Student: The target is the UPF0260 protein OG2516_17096 from Pseudomonadota: MPTAPAPARCSPMSDADDDPIPRDGLREGYWRDTPLTRMSAREWEALCDGCGKCCLNKLEDEESGEVALTRVACRLLDDASCRCAQYEIRHHFVPDCIRLTPATIPEHLYWLPQTCAYRLVHEGRDLFHWHPLISGTPETVHAAGVSVRGLTVPEFEVAEDEWEDHIIEEP

The starting design is a 67-residue minibinder: QYRIFNPVRMAFEPLPGGRQRVTGRALIREPDGTRYALEVVFEVPRDRTMEQIRAAFRRAVRRALAQ

The two are predicted to dock like this:
Amino acid sequence: MPTAPAPARCSPMSDADDDPIPRDGLREGYWRDTPLTRMSAREWEALCDGCGKCCLNKLEDEESGEVALTRVACRLLDDASCRCAQYEIRHHFVPDCIRLTPATIPEHLYWLPQTCAYRLVHEGRDLFHWHPLISGTPETVHAAGVSVRGLTVPEFEVAEDEWEDHIIEEP
Amino acid sequence: QYRIFNPVRMAFEPLPGGRQRVTGRALIREPDGTRYALEVVFEVPRDRTMEQIRAAFRRAVRRALAQ
Repeated sequence: MPTAPAPARCSPMSDADDDPIPRDGLREGYWRDTPLTRMSAREWEALCDGCGKCCLNKLEDEESGEVALTRVACRLLDDASCRCAQYEIRHHFVPDCIRLTPATIPEHLYWLPQTCAYRLVHEGRDLFHWHPLISGTPETVHAAGVSVRGLTVPEFEVAEDEWEDHIIEEP
Repeated sequence: QYRIFNPVRMAFEPLPGGRQRVTGRALIREPDGTRYALEVVFEVPRDRTMEQIRAAFRRAVRRALAQ
């Protein structure tokens, strides 16, 4: 046999809800030794931890340059899943939605969340233990208190001149 | 003195000649407590870094406030 078939996914090591993280096409441990620009599209998209912080509106203080996170969320954010409701066509609805690519990550470091996997890998750091690629479940980012689940207000409910009243600490 | 916050999101539109039009909004708080959003539109070459674009945005906001 040139290669043994992978064991069935019902092994004892995949106990968490049938290992809900799709891993087809992902090199094992790829985030530790693969630069962002050399990841496949599958590996790039799987690196997102699902925290939802990118979809919160952010304010940069003009004087200090610090970037504050607000609870005022893009109207496309699904607060329960912390995922974009219309990801593939999001720019049709939100033309100024931030476009993250492997090549442009350095231009976004000034605002990327402290826990963002794209930042961590860019900086040569390992993922946190709650990351779905480590834990095997998408729920651990929420259980760790890192996601925006349940913390947001849709942007159409808050007048723009009131956004500074909604500044939060990064979960 | 103004208190100024700049939203991170800016809109970009390509223009001829290697330029781009940028639309951004600043959230202004005046000393008397009045608050409002100020939209600015400006142009930069497309090869500018985000840091350079943010600097141009701040300059455009300050020019608008000086009028």

What is the site like?

Tutor: It is strongly acidic. The binder's first strand and following loop make backbone hydrogen bonds with target Lys58, Glu60 and Glu62. Binder arginines pair with the surrounding carboxylates, while Phe5, Pro7 and Leu27 cover target Leu59. All structures and binding outcomes here are computed, not measured.

Student: Each mutant builds on the best design so far, the incumbent. What does Arg9→Ala/Arg62→Leu do?

Tutor: Predicted affinity decreases sharply. Arg9 forms salt bridges with target Asp96 and Glu155, and Arg62 with target Glu62. Neither replacement is charged, a plausible cause, but the mutant has no reliable docked structure to inspect.

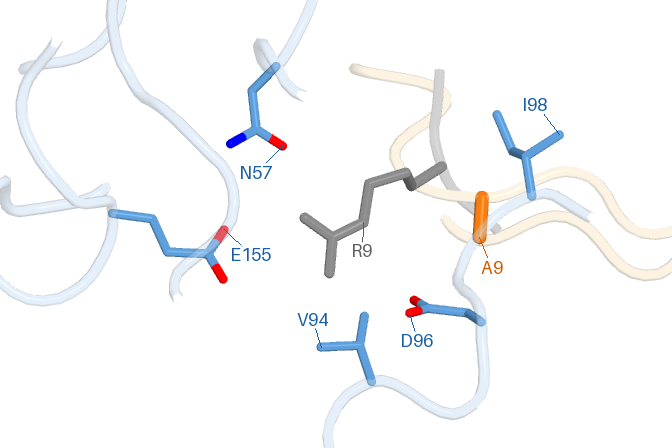
Arg9→Ala near target Asp96, Ile98 and Glu155, with the old side chain gray, the new one orange and target residues blue. These views use one predicted model apiece and draw its polar contacts as dashes; a bond that most other predictions lack is treated as absent in the text.

Student: And Ile4→Ser/Arg25→Thr/Arg54→Asn?

Tutor: It underperforms badly in silico, and its placement is uncertain. In the incumbent, Ile4 rests on target Glu62, while Arg25 and Arg54 pair with target Glu160 and Glu60. Short, neutral replacements probably lack both the reach and the charge.

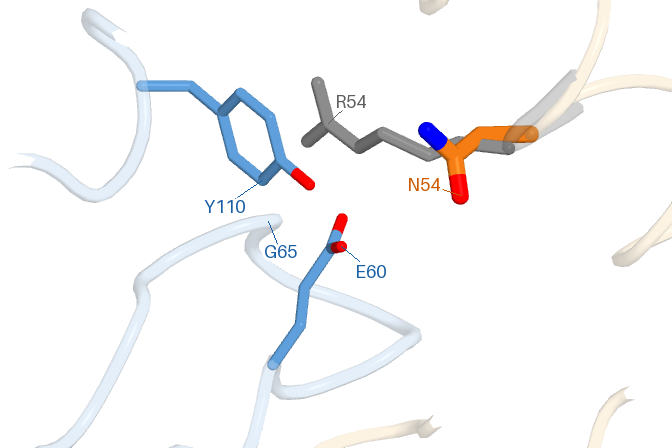
Arg54→Asn laid onto the incumbent's pose, near target Glu60, Gly65 and Tyr110.

Student: What about Arg9→Glu/Arg25→Val?

Tutor: It is predicted to bind far more weakly, with no dependable pose. Glutamate would face target Asp96 and Glu155 with a like charge, and valine cannot keep the salt bridge to target Glu160.

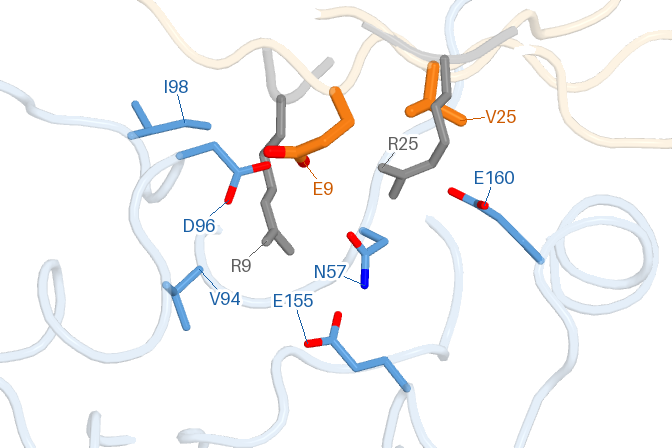
Arg9→Glu/Arg25→Val laid onto the incumbent's pose, near target Asp96, Glu155 and Glu160.

Student: How does Met10→Tyr/Ala37→His/Thr49→Asp fare?

Tutor: It underperforms in silico. These positions have little contact before or after. Despite some new packing elsewhere, binder Val8 leaves target Trp111, and Arg9 stops lying against target Asp96 and Ile98, so the loop may be disturbed.

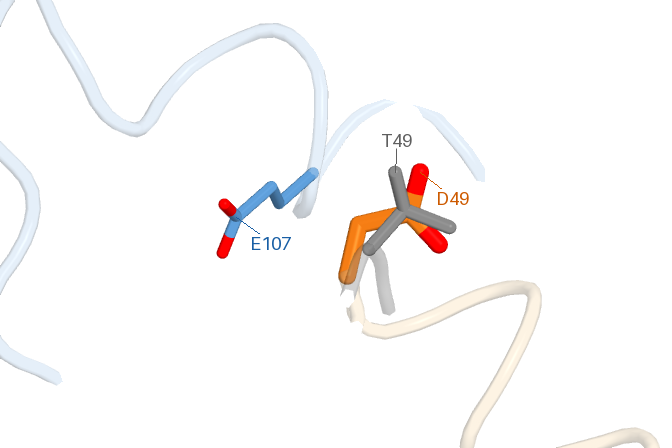
Thr49→Asp beside target Glu107.

Student: Arg29→His/Arg35→Met?

Tutor: Predicted affinity decreases greatly. His29 hydrogen-bonds to target Glu164 in place of a salt bridge. Met35 merely rests on target Asp161, whereas Arg35 bonds to that residue's backbone and pairs with target Glu164 and Asp165. Losing that network may be the larger cost, though the edits are not separated.

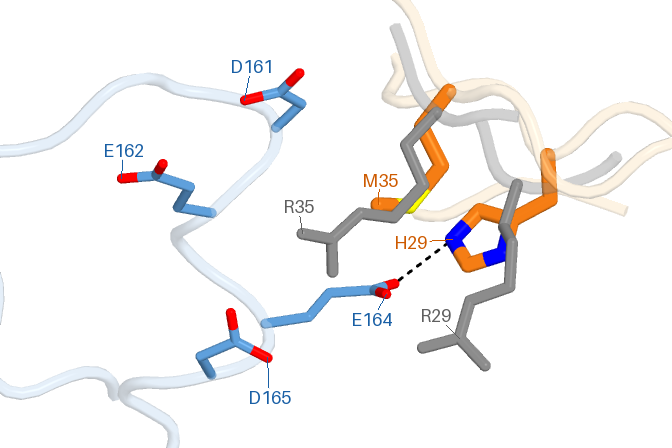
Arg29→His/Arg35→Met near target Asp161, Glu164 and Asp165.

Student: What happens with Arg9→Ser/Arg54→Gln?

Tutor: This mutant underperforms severely in silico and cannot be placed reliably. The neutral replacements cannot form salt bridges to target Asp96, Glu155 and Glu60, which may explain it.

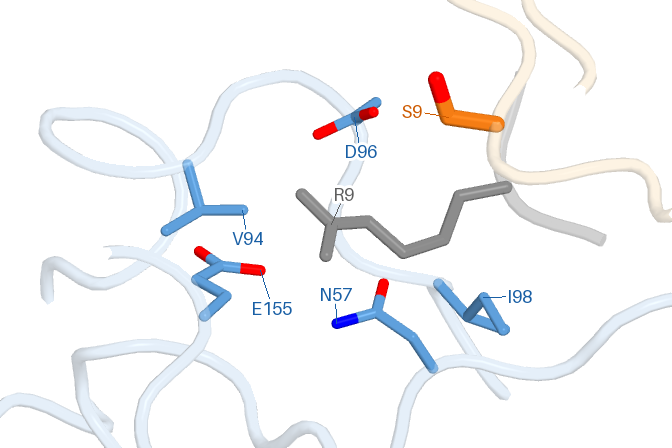
Arg9→Ser laid onto the incumbent's pose, near target Asp96, Ile98 and Glu155.

Student: And Asn6→Gln/Glu51→Ala?

Tutor: Predicted affinity increases, making this the incumbent. Gln6 keeps the backbone hydrogen bond to target Glu60, position 51 still only grazes target Glu107, and binder Ala37 now meets target Glu160. Removing a negative charge near an acidic surface may help, but the contacts reveal little.

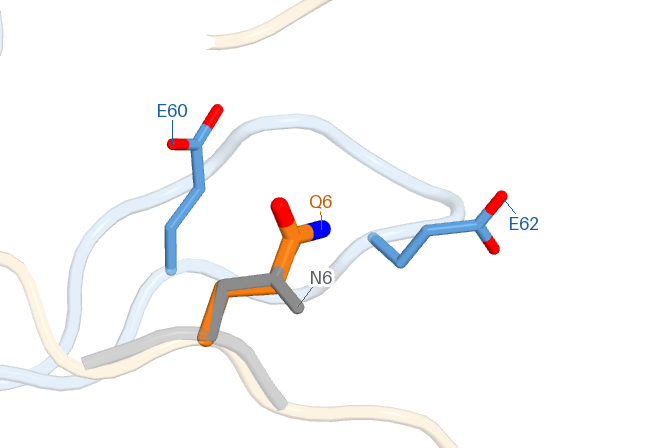
Asn6→Gln beside target Glu60 and Glu62.

Student: What does Arg25→Lys/Arg29→Tyr do?

Tutor: It is predicted to bind much more weakly. Lys25 keeps the salt bridge to target Glu160, while Tyr29 trades its bridge to target Glu164 for a hydrogen bond and packing. Binder Leu27 loses target Trp163, but Arg3 gains a bridge to Glu164. These mixed changes hardly explain so large a drop.

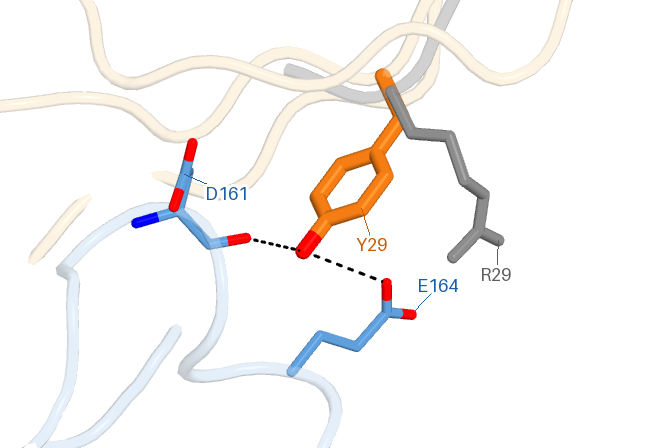
Arg29→Tyr near target Asp161 and Glu164.

Student: Leu27→Ala/Met50→Val?

Tutor: There is a large decrease in predicted affinity. Ala27 gives up leucine's packing against target Leu59, Glu160 and Trp163. Val50 touches target Glu107 and Tyr110 but loses the hydrogen bond from its backbone to Glu107. Either edit could be responsible.

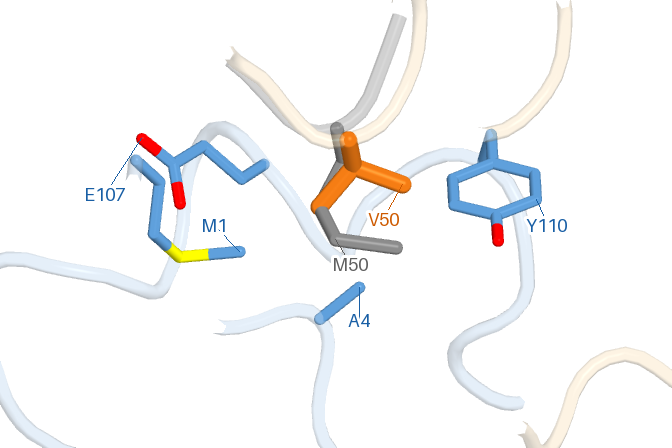
Met50→Val near target Glu107 and Tyr110.

Student: How about Arg9→Ser/Ala37→Arg?

Tutor: It underperforms heavily in silico, without a trustworthy pose. Serine cannot replace Arg9's bridges to target Asp96 and Glu155. An arginine at 37, where alanine touches target Glu160, restores the net charge, so placement of charge seems to matter.

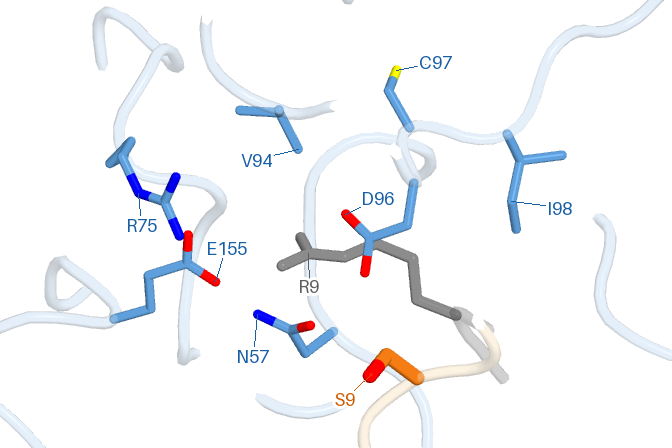
Arg9→Ser laid onto the incumbent's pose, near target Asp96, Ile98 and Glu155.

Student: And Gln6→Tyr/Met10→Arg?

Tutor: It is predicted to bind more tightly, and both edits carry forward. Tyr6 keeps the backbone bond and adds packing against target Glu60 and Glu62. Arg10 only brushes target Glu60, Asp96 and Tyr110, though its charge suits the area. Either may help, as may binder Arg3's new bridge to target Glu63.

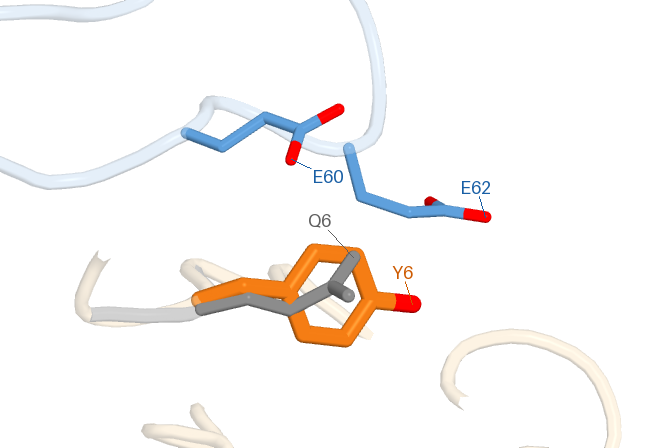
Gln6→Tyr beside target Glu60 and Glu62.

Student: What of Ala11→Ile/Ala51→Arg?

Tutor: Predicted affinity is about unchanged, so the incumbent stays. Ile11 makes fuller contact with target Asp96 to no evident benefit, and Arg51, like alanine, scarcely reaches target Glu107.

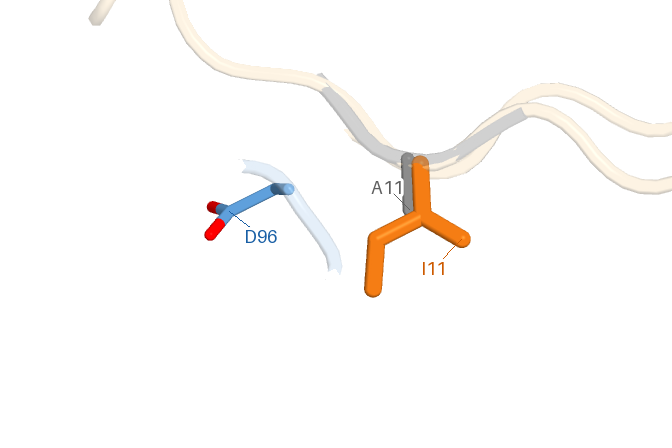
Ala11→Ile beside target Asp96.

Student: Pro7→Val/Leu27→Asp/Arg29→Met?

Tutor: It roughly ties in silico and is not kept. Val7 preserves packing on target Leu59 and Trp163. Asp27 loses leucine's packing and puts a like charge near target Glu164, while Met29 loses the bridge to it. Binder Arg25 may compensate through new contacts with target Trp163 and the Glu160 backbone. Neither Leu27 nor Arg29 appears indispensable.

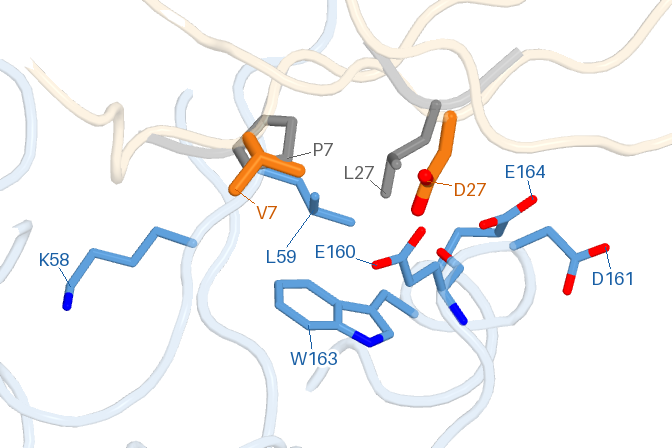
Pro7→Val/Leu27→Asp near target Leu59, Trp163 and Glu164.

Student: How does Phe5→Leu/Tyr6→Leu/Pro7→Ile do?

Tutor: It outperforms the incumbent in silico and replaces it. Leu5 keeps target Leu59, Asp61 and Glu164 but loses Ile167. Leu6 retains tyrosine's contacts, and Ile7 holds target Trp163 but leaves Leu59. Binder Arg3 switches from target Glu63 to Glu164, and Arg35 bonds to the target's Asp161 backbone. The strand may sit better, but no single edit earns the credit.

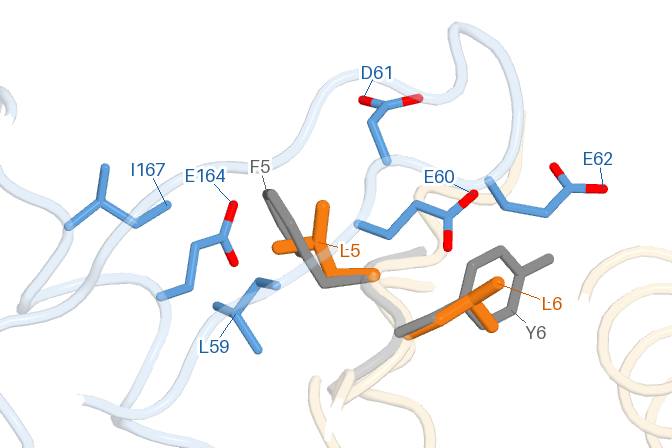
Phe5→Leu/Tyr6→Leu near target Leu59, Glu60, Glu62 and Ile167.

Student: And Arg29→Asp/Arg58→Lys?

Tutor: Predicted affinity holds about level, and the incumbent remains. Lys58 preserves the bridge to target Glu60 and the packing on Glu62. Asp29 replaces a salt bridge with a like charge beside target Glu164, again suggesting that this bridge contributes little.

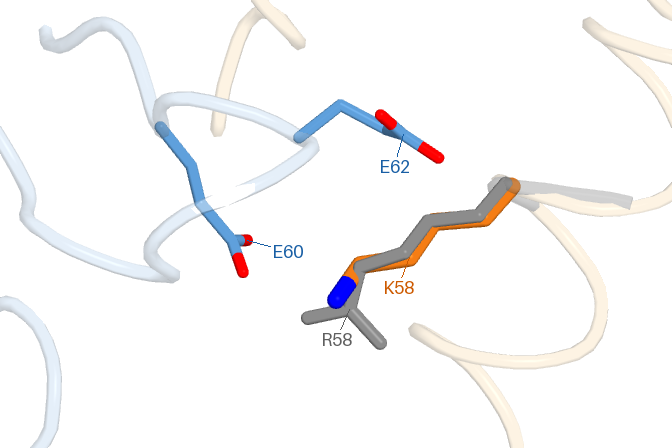
Arg58→Lys beside target Glu60 and Glu62.

Student: What about Leu6→Tyr/Ala37→Ser/Met50→Glu?

Tutor: It is predicted to bind far more weakly. The strand pairing slips by one residue, with binder Leu5 and Ile7 taking over the backbone bonds to target Glu62 and Glu60. Ser37 hydrogen-bonds to target Glu160, while Glu50 loses methionine's hold on target Glu107 and Tyr110 and lies near Glu60. Since an earlier incumbent accommodates Tyr6, repulsion at Glu50 is a plausible but unproven cause.

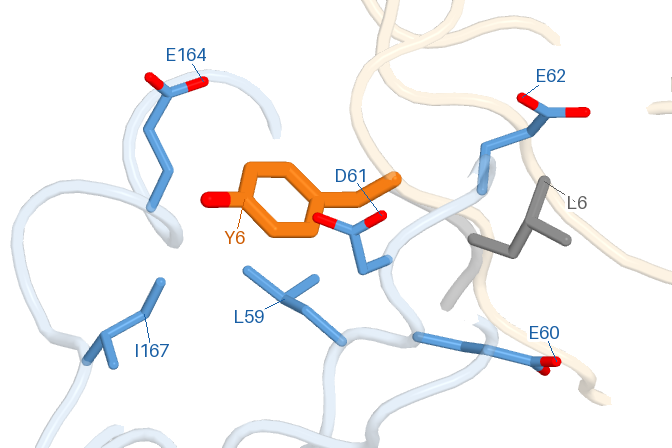
Leu6→Tyr near target Leu59, Glu60, Asp61, Glu164 and Ile167.

Student: Leu5→Phe/Leu6→Met?

Tutor: It performs about equally in silico and is not adopted. Phe5 regains target Ile167, Met6 keeps target Glu60 but loses Glu62, and binder Arg3 loses its bridge to target Glu164. The gains and losses may cancel.

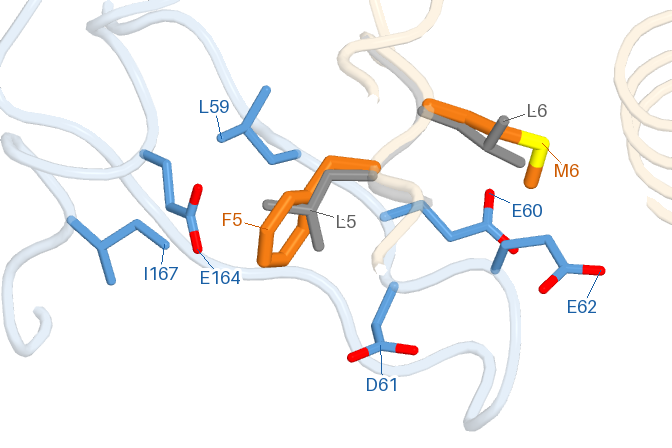
Leu5→Phe/Leu6→Met near target Leu59, Glu60, Glu62 and Ile167.

Student: Which design is best overall?

Tutor: The one carrying Phe5→Leu/Asn6→Leu/Pro7→Ile/Met10→Arg/Glu51→Ala. Its interface is modelled with confidence, and it is predicted to bind far more tightly than the start: QYRILLIVRRAFEPLPGGRQRVTGRALIREPDGTRYALEVVFEVPRDRTMAQIRAAFRRAVRRALAQ

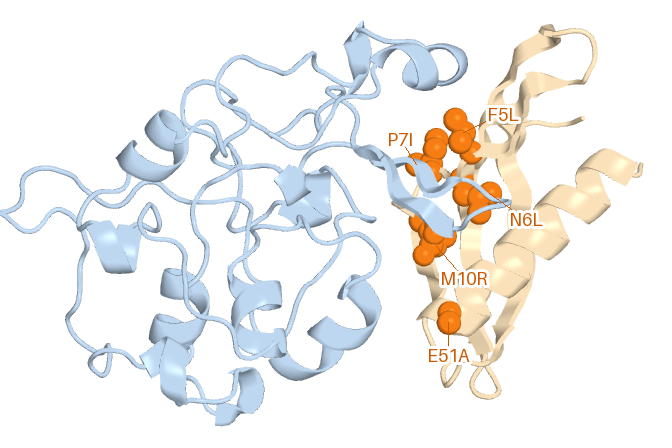
The final complex, with the target pale blue, the binder pale orange and side chains that differ from the start as orange spheres.

Student: So what does this target want from a binder?

Tutor: The predictions favor backbone pairing from binder positions 4, 6 and 8 to target Glu62, Glu60 and Lys58, with hydrophobic side chains at 5 to 7 covering that strand and target Trp163. Leucine, leucine and isoleucine serve well there, though phenylalanine and methionine at 5 and 6 do about equally.

Around that strand, they favor well-placed positive charges: Arg9 at target Asp96 and Glu155, Arg25 at Glu160, Arg35 at Glu164 and Asp165, Arg54 at Glu60 and perhaps Arg62 at Glu62. Met50 against target Glu107 and Tyr110 also looks worth keeping. All of this is inferred from combined edits. Binder positions 11, 27, 29, 51 and 58 accept some substitutions. Avoid removing the anchoring arginines, putting acids at 9 or 50, or shifting the strand's register.